A methionine sits near the middle of this site, a long, flexible, greasy side chain on a helix with polar and charged neighbours on either side. The target is Pirin from *Fusobacterium necrophorum*, and the binder is a 94-residue helical minibinder. Everything here, structures and binding outcomes alike, comes from computation; nothing has been measured at the bench.

Target sequence: MKYQVEIKKEASKKFKKLDNSIKNILLSWIMKNLQNCSNPRAFGKALKGNLSDKWRYRVGDYRILVKIFTSNLNLSRLRSQDF
Starting binder sequence: GPFSADEFEIFYRTFLNMPDFQAEAMYNFATRQFRKQKRPSKSARRVFAKIKRAYEKKMAKAGGKGKKAAKAKLSKEEEEQLKGSKRFMKQALQ

Predicted structure:
């Protein structure tokens, strides 16, 4: 079984505001590692607590947050890493 | 609207990571986007040439002879995966 990435509206708005070089890096990473993947939990980390259906991945200075369903990864948020 | 050079570059890097069975459909999509341009920029022409070369590599890796006849019909799972990749690219670039 392969997972399909769906970019949710709030995350899509964030992607549209990104510089194209950053957008390129993030979208290429998602296509390589998440779109059509067999196991989205093979890497990244579960969010804190018992939210096992919520997963995060670090890509450069950004974090990609998804909610995992039976066959979909709902990319709900894109966050820059604050220092 | 027609793709910018930057959008073709994003497509190119994403295309490199797509499964080979999707290559023809996604290359046809990129070709249609390129042909929509009245006067493509030098950068857009250069990036589209990279996409074409990547497509040719994927087709050569597939063996070339006889493979077109063998791929007359995608499986249900392959059709769903192709549909998902098309939706992802539309969400990413539109």
């Amino acid at each position: 079984m392969k997972y399909q990435v769906e970019i949710k509206k709030e995350a899509s708005k964030k992607f549209k505001k990104l510089d194209n070089s950053i957008k390129n890096i993030l979208l290429s990473w998602i296509m390589k590692n998440l779109q059509n993947c067999s196991n989205p939990r093979a890497f990244g980390k579960a969010l804190k607590g018992n939210l096992s259906d919520k997963w995060r991945y670090r890509v450069g200075d950004y974090r990609i947050l998804v909610k995992i369903f039976t066959s979909n990864l709902n990319l709900s948020r894109l966050r820059s890493q604050d220092f | 609207g027609p793709f910018s050079a930057d959008e073709f570059e994003i497509f190119y890097r994403t295309f490199l990571n797509m499964p080979d069975f999707q290559a023809e459909a996604m290359y046809n999509f990129a070709t249609r986007q390129f042909r929509k341009q009245k006067r493509p920029s030098k950068s857009a022409r250069r990036v589209f040439a990279k996409i074409k070369r990547a497509y040719e590599k994927k087709m050569a890796k597939a063996g070339g002879k006889g493979k077109k006849a063998a791929k007359a019909k995608l499986s249900k799972e392959e059709e769903e995966q192709l549909k998902g990749s098309k939706r992802f690219m539309k969400q990413a670039l539109q």

The methionine is target Met31. In the starting model, two binder helices cover the site. On helix 1, Asp6 hydrogen-bonds target Asn20, Ile10 and Arg13 lie along Lys23 and Asn24, and Thr14 and Asn17 reach Met31 and Lys32, with Met18 just beyond in a loop. On helix 5, Phe88 sits among target Val5, Ile7, Leu27, Ile30 and Met31. Around it, Gln91 bonds the backbone of Ile7, Ala92 meets Leu27, and Ser85 bonds Asn36. This is the first reference.

The first mutant is Arg13Met + Thr14Val, both on helix 1. Arg13 rests against target Asn24, and Thr14 against Met31. Summary for Arg13Met + Thr14Val: a predicted improvement. Met13 still touches Asn24, and its backbone now hydrogen-bonds Ser28, while Val14 stays on Met31. Valine is less polar than threonine, which probably suits Met31, but the mutations come together and the credit cannot be divided. Both carry into the new reference.

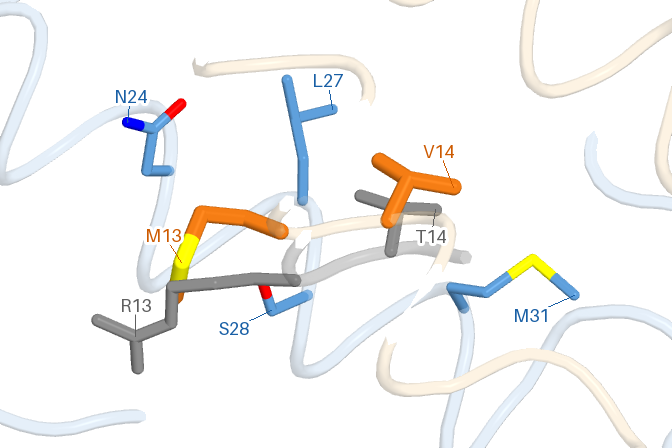
Close-up of Arg13Met + Thr14Val, old side chains gray, new ones orange, and target Asn24, Leu27, Ser28 and Met31 blue. Here and below, any dashes link polar atoms that lie close in one sampled model; some don't hold up in repeat predictions, and the text doesn't count them.

Next is Val14Phe, at the helix 1 position that lies against target Met31. For binding to the target, Val14Phe is predicted to be harmful. Phe14 contacts Leu27 instead of Met31. The likely reason is size: the ring is much larger than valine and seems not to fit over the methionine. The reference keeps Val14.

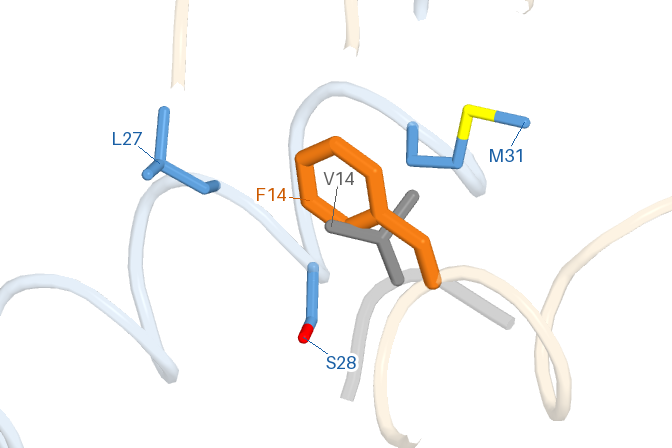
Close-up of Val14Phe with target Leu27, Ser28 and Met31.

The next mutant is Gln91Tyr, on helix 5. In the reference, the Gln91 side chain hydrogen-bonds the backbone of target Val5 and Ile7 and lies against Ile7. By the model's reckoning, the Gln91Tyr variant is a weaker binder than the reference. Tyr91 keeps Ile7 and adds Ser12 and Phe15, but both backbone hydrogen bonds are gone. The extra aromatic contact apparently does not repay that loss. Gln91 stays.

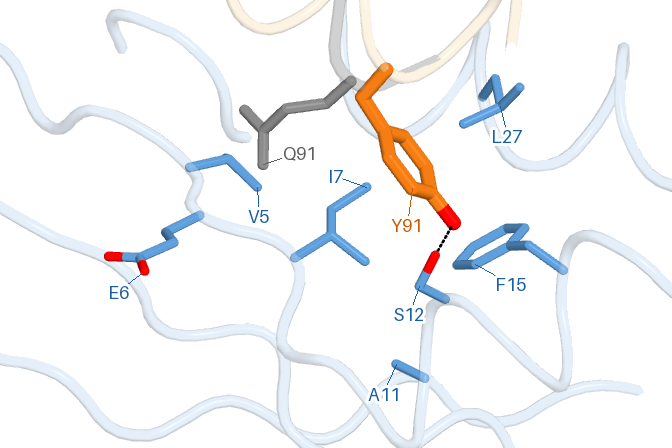
Close-up of Gln91Tyr with target Val5, Glu6, Ile7, Ala11, Ser12, Phe15 and Leu27.

Asn17Ala comes next, near the end of helix 1, where Asn17 touches target Ser28, Met31 and Lys32. In the event of Asn17Ala, affinity for the target will probably increase, and by a large margin. Ala17 touches the same three residues, and nearby Val14 now reaches Leu27 as well. A small, nonpolar side chain probably lets the helix settle against Met31 without burying an amide. Ala17 joins the reference.

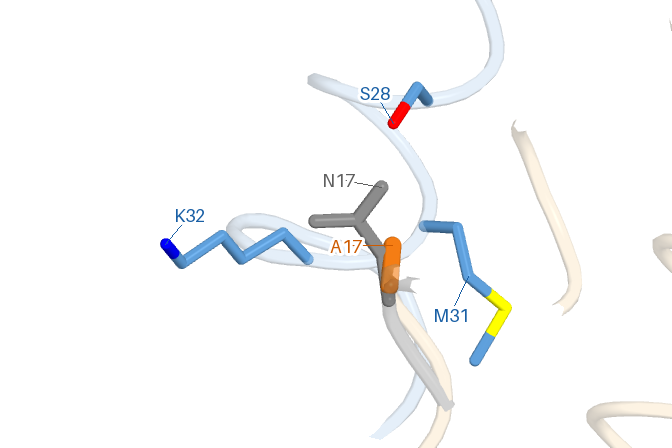
Close-up of Asn17Ala with target Ser28, Met31 and Lys32.

The next mutation, Gln37His, is in a binder loop, where Gln37 has no lasting contact with the target. Summary for Gln37His: a neutral change, as predicted. His37 finds no lasting contact either. The Asp6 hydrogen bond to target Asn20 drops out of this model, yet the ranking hardly moves. The position probably lies too far from the target to matter much. Gln37 stays.

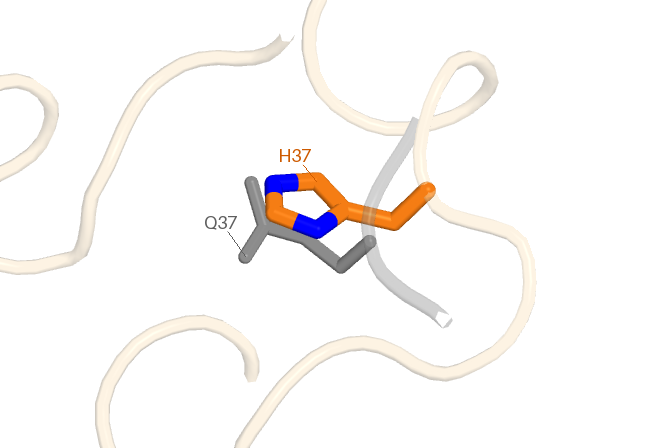
Close-up of Gln37His, with no target residue near enough to be drawn.

Phe88Arg follows, in the middle of helix 5. Phe88 lies against target Val5, Leu27, Ile30, Met31 and Gln35. For binding to the target, Phe88Arg is predicted to be severely harmful. The model no longer places the binder with any certainty, so there are no new contacts to read. A positive charge is probably a poor guest among so many greasy side chains. Phe88 stays.

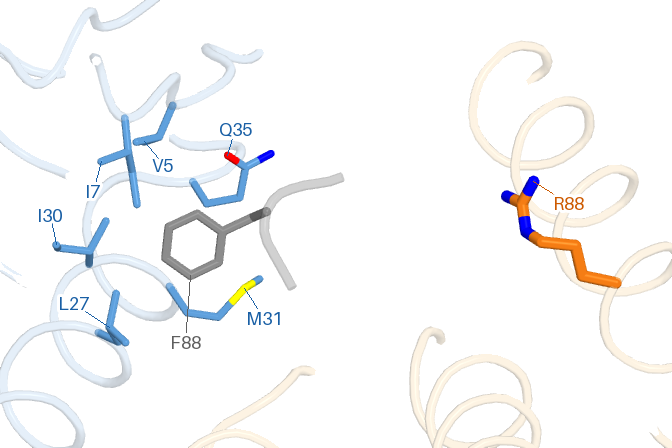
Close-up of Phe88Arg, the variant laid onto the earlier design's pose, with target Val5, Ile7, Leu27, Ile30, Met31 and Gln35.

In the next mutant, Arg53Lys, the mutation sits on helix 3, where Arg53 has no lasting target contact. By the model's reckoning, the Arg53Lys variant is about as good a binder as the reference. Lys53 makes no lasting contact either, and the positive charge is kept, so little is expected to change. Arg53 stays.

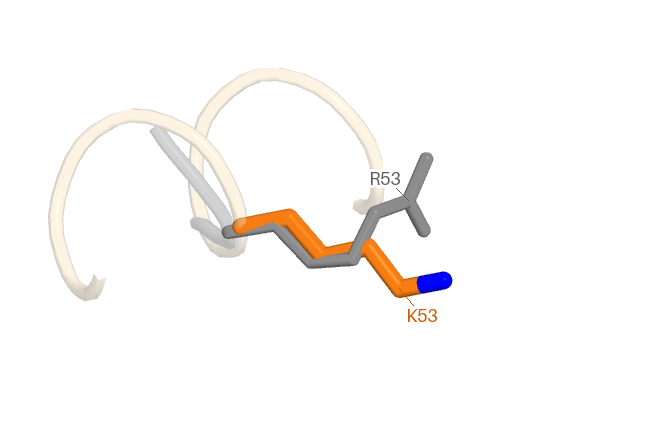
Close-up of Arg53Lys, with no target residue near enough to be drawn.

Gln91Arg returns to helix 5, where Gln91 hydrogen-bonds the backbone of target Val5 and Ile7 and rests on Ile7. In the event of Gln91Arg, affinity for the target will probably decrease, and steeply. Arg91 keeps the bond to the Ile7 backbone but loses the one to Val5 and the contact with the Ile7 side chain. Nearby Gln94 gains a hydrogen bond to Lys16, which does not make up for it. Arginine's longer, charged side chain seems a poor substitute for the compact amide. Gln91 stays.

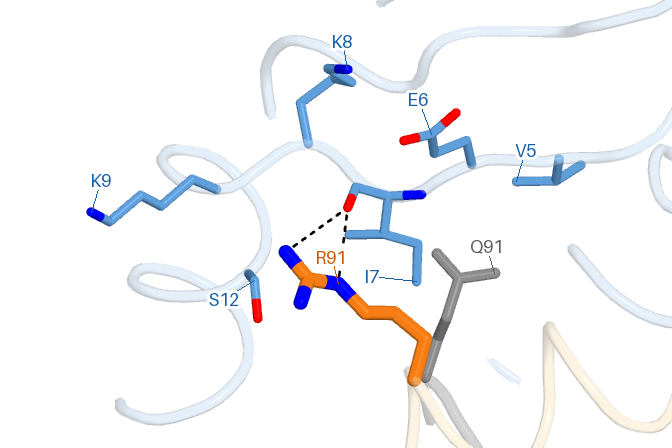
Close-up of Gln91Arg with target Val5, Glu6, Ile7, Lys8, Lys9 and Ser12.

Gln94Glu is at the binder's C-terminal end, where Gln94 makes only a loose, passing contact with target Lys16. Summary for Gln94Glu: a neutral change, by prediction. Glu94 touches Lys16 just as loosely. Opposite charges should attract, but the contact is probably too slight for that to count. Gln94 stays.

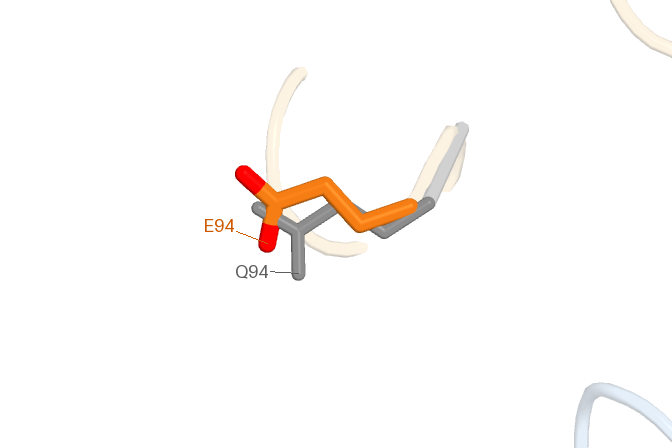
Close-up of Gln94Glu, with no target residue near enough to be drawn.

Ala92His is next, on helix 5, where Ala92 lies against target Leu27. For binding to the target, Ala92His is predicted to be severely harmful. The binder's placement becomes uncertain, so no new contact can be trusted. Histidine is both larger and more polar than alanine, and there is probably little room for it beside Leu27. Ala92 stays.

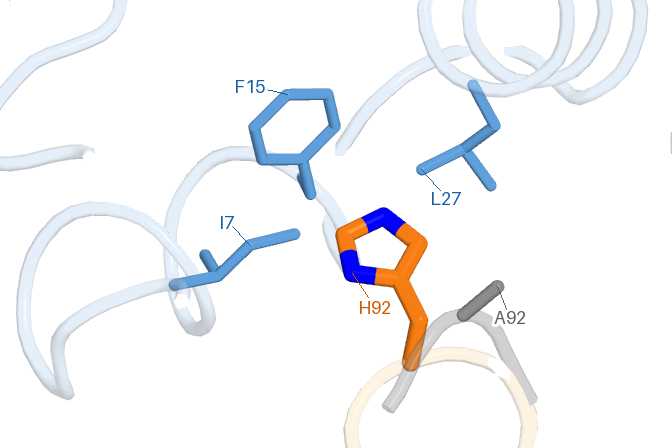
Close-up of Ala92His with target Ile7, Phe15 and Leu27.

Gln22His lies on helix 2, where Gln22 brushes target Met31 and Asn36. By the model's reckoning, the Gln22His variant is a stronger binder than the reference. His22 brushes only Asn36, so there is less visible contact rather than more, and the contacts do not explain the gain. His22 joins the reference all the same.

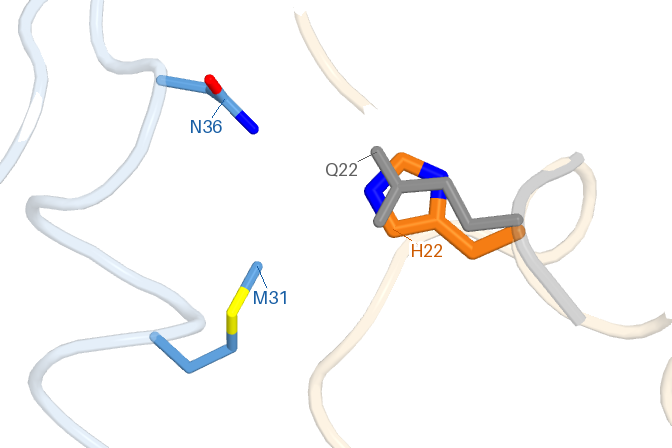
Close-up of Gln22His with target Met31 and Asn36.

Met18Phe changes the loop after helix 1, where Met18 lies against target Met31. In the event of Met18Phe, affinity for the target will probably decrease, again steeply. Phe18 holds no lasting contact. Ala17 also loses Lys32, Phe88 loses Gln35, and Gln91 loses its bond to the Val5 backbone. The bulkier, stiffer ring probably cannot settle where the flexible methionine does. Met18 stays.

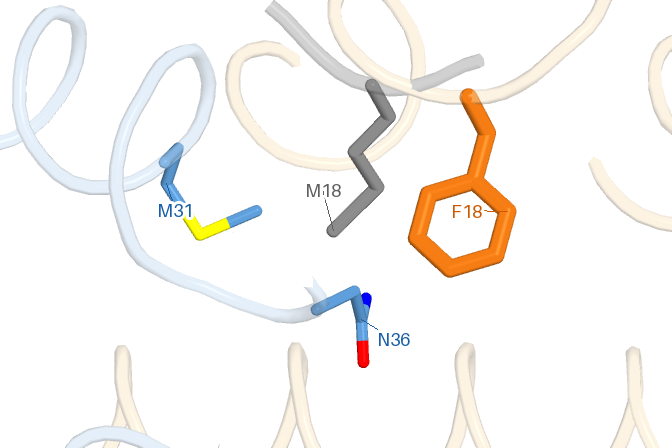
Close-up of Met18Phe with target Met31 and Asn36.

The Arg87Gln mutant alters helix 5 beside Phe88, where Arg87 only grazes target Gln4. Summary for Arg87Gln: a neutral change, as modelled. Gln87 has no lasting contact, and removing the charge costs almost nothing, probably because the arginine was doing little there. Arg87 stays.

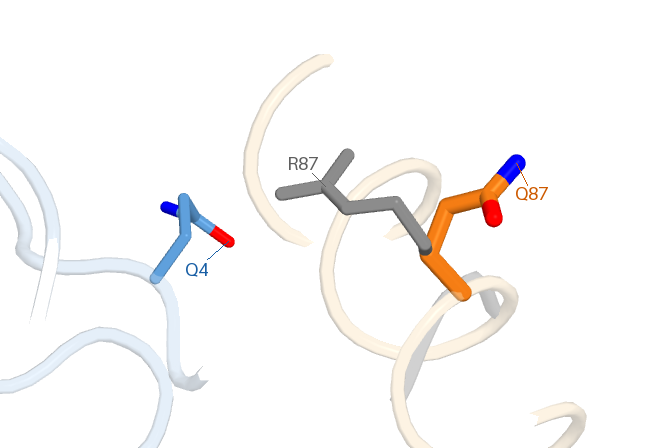
Close-up of Arg87Gln with target Gln4.

Gly84Val + Phe88Trp changes two helix 5 positions. The backbone of Gly84 hydrogen-bonds target Gln35, and Phe88 lies against Val5, Ile7, Ile30, Met31 and Gln35. For binding to the target, Gly84Val + Phe88Trp is predicted to be severely harmful. The pose is lost to uncertainty. Both new side chains are larger, so crowding is a fair guess, but the pair cannot show which one does the damage. Gly84 and Phe88 stay.

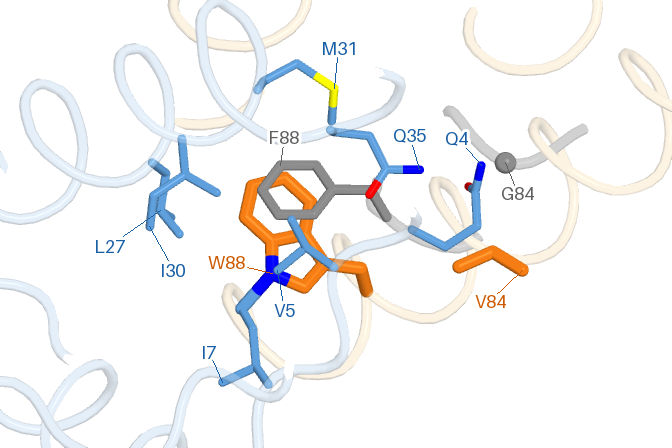
Close-up of Gly84Val + Phe88Trp with target Gln4, Val5, Ile7, Leu27, Ile30, Met31 and Gln35.

Ala17Leu revisits helix 1, where Ala17 touches target Ser28, Met31 and Lys32. By the model's reckoning, the Ala17Leu variant is a far weaker binder than the reference. Leu17 keeps only Ser28. Asp6, Ile10 and Phe88 pick up contacts with Asn20, Asn24 and Leu27, but the backbone hydrogen bonds from Met13, Gln81 and Gly84 disappear. Leucine is nonpolar too, so bulk is the likelier problem. Ala17 stays.

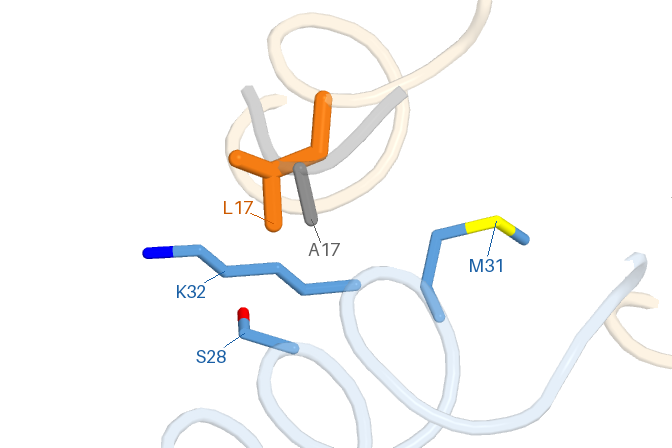
Close-up of Ala17Leu with target Ser28, Met31 and Lys32.

Phe88Ile + Ala92Gly changes helix 5 again, where Phe88 lies against target Val5, Ile7, Ile30, Met31 and Gln35, and Ala92 against Leu27. In the event of Phe88Ile + Ala92Gly, affinity for the target will probably decrease sharply. No trustworthy placement remains. Both mutations shrink a nonpolar side chain, so lost contact is a plausible cause, though the share of each is unknown. Phe88 and Ala92 stay.

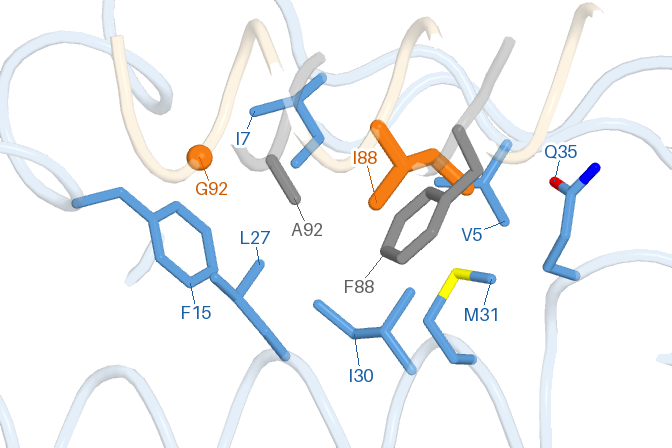
Close-up of Phe88Ile + Ala92Gly with target Val5, Ile7, Phe15, Leu27, Ile30, Met31 and Gln35.

The best design overall is therefore the reference carrying Arg13Met, Thr14Val, Asn17Ala and Gln22His, predicted to bind far better than the starting binder.

Final binder sequence: GPFSADEFEIFYMVFLAMPDFHAEAMYNFATRQFRKQKRPSKSARRVFAKIKRAYEKKMAKAGGKGKKAAKAKLSKEEEEQLKGSKRFMKQALQ

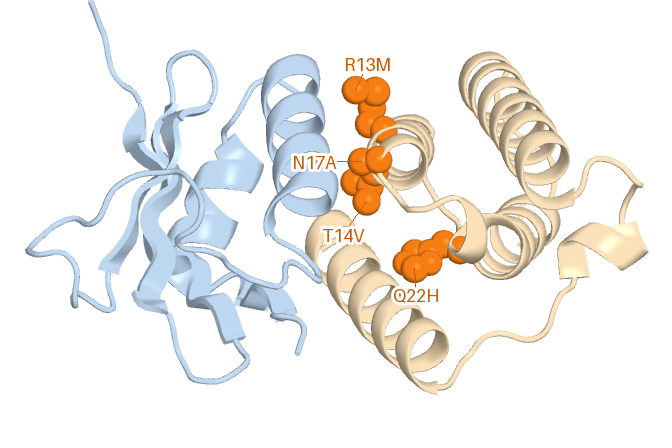
The whole final complex, target pale blue and binder pale orange, with the side chains that differ from the start as orange spheres.

What the predictions favor for this target is a snug, mostly nonpolar surface with a few well-placed hydrogen bonds. Position 88 carries the greasy centre, against Val5, Ile7, Ile30 and Met31, and calls for phenylalanine. Arginine fails there alone; tryptophan and isoleucine fail only in pairs, so the case against them is weaker. Facing Met31 and Lys32, position 17 wants something small: alanine outranks both asparagine and leucine. Position 14 favors valine over phenylalanine, while valine's edge over threonine is tied to Arg13Met. Position 18 favors flexible methionine over phenylalanine.

Position 91 needs a side chain that can bond the backbone of both Val5 and Ile7, as glutamine does and tyrosine and arginine do not. Position 92, against Leu27, favors alanine over histidine; glycine is tested only alongside Phe88Ile. Histidine at position 22 helps for reasons the contacts do not show. The single swaps tried at 37, 53, 87 and 94 change little, so the rim looks forgiving. The things to avoid are bulk against Met31, charge in the greasy centre, and any trade of the Gln91 hydrogen bonds for extra surface contact.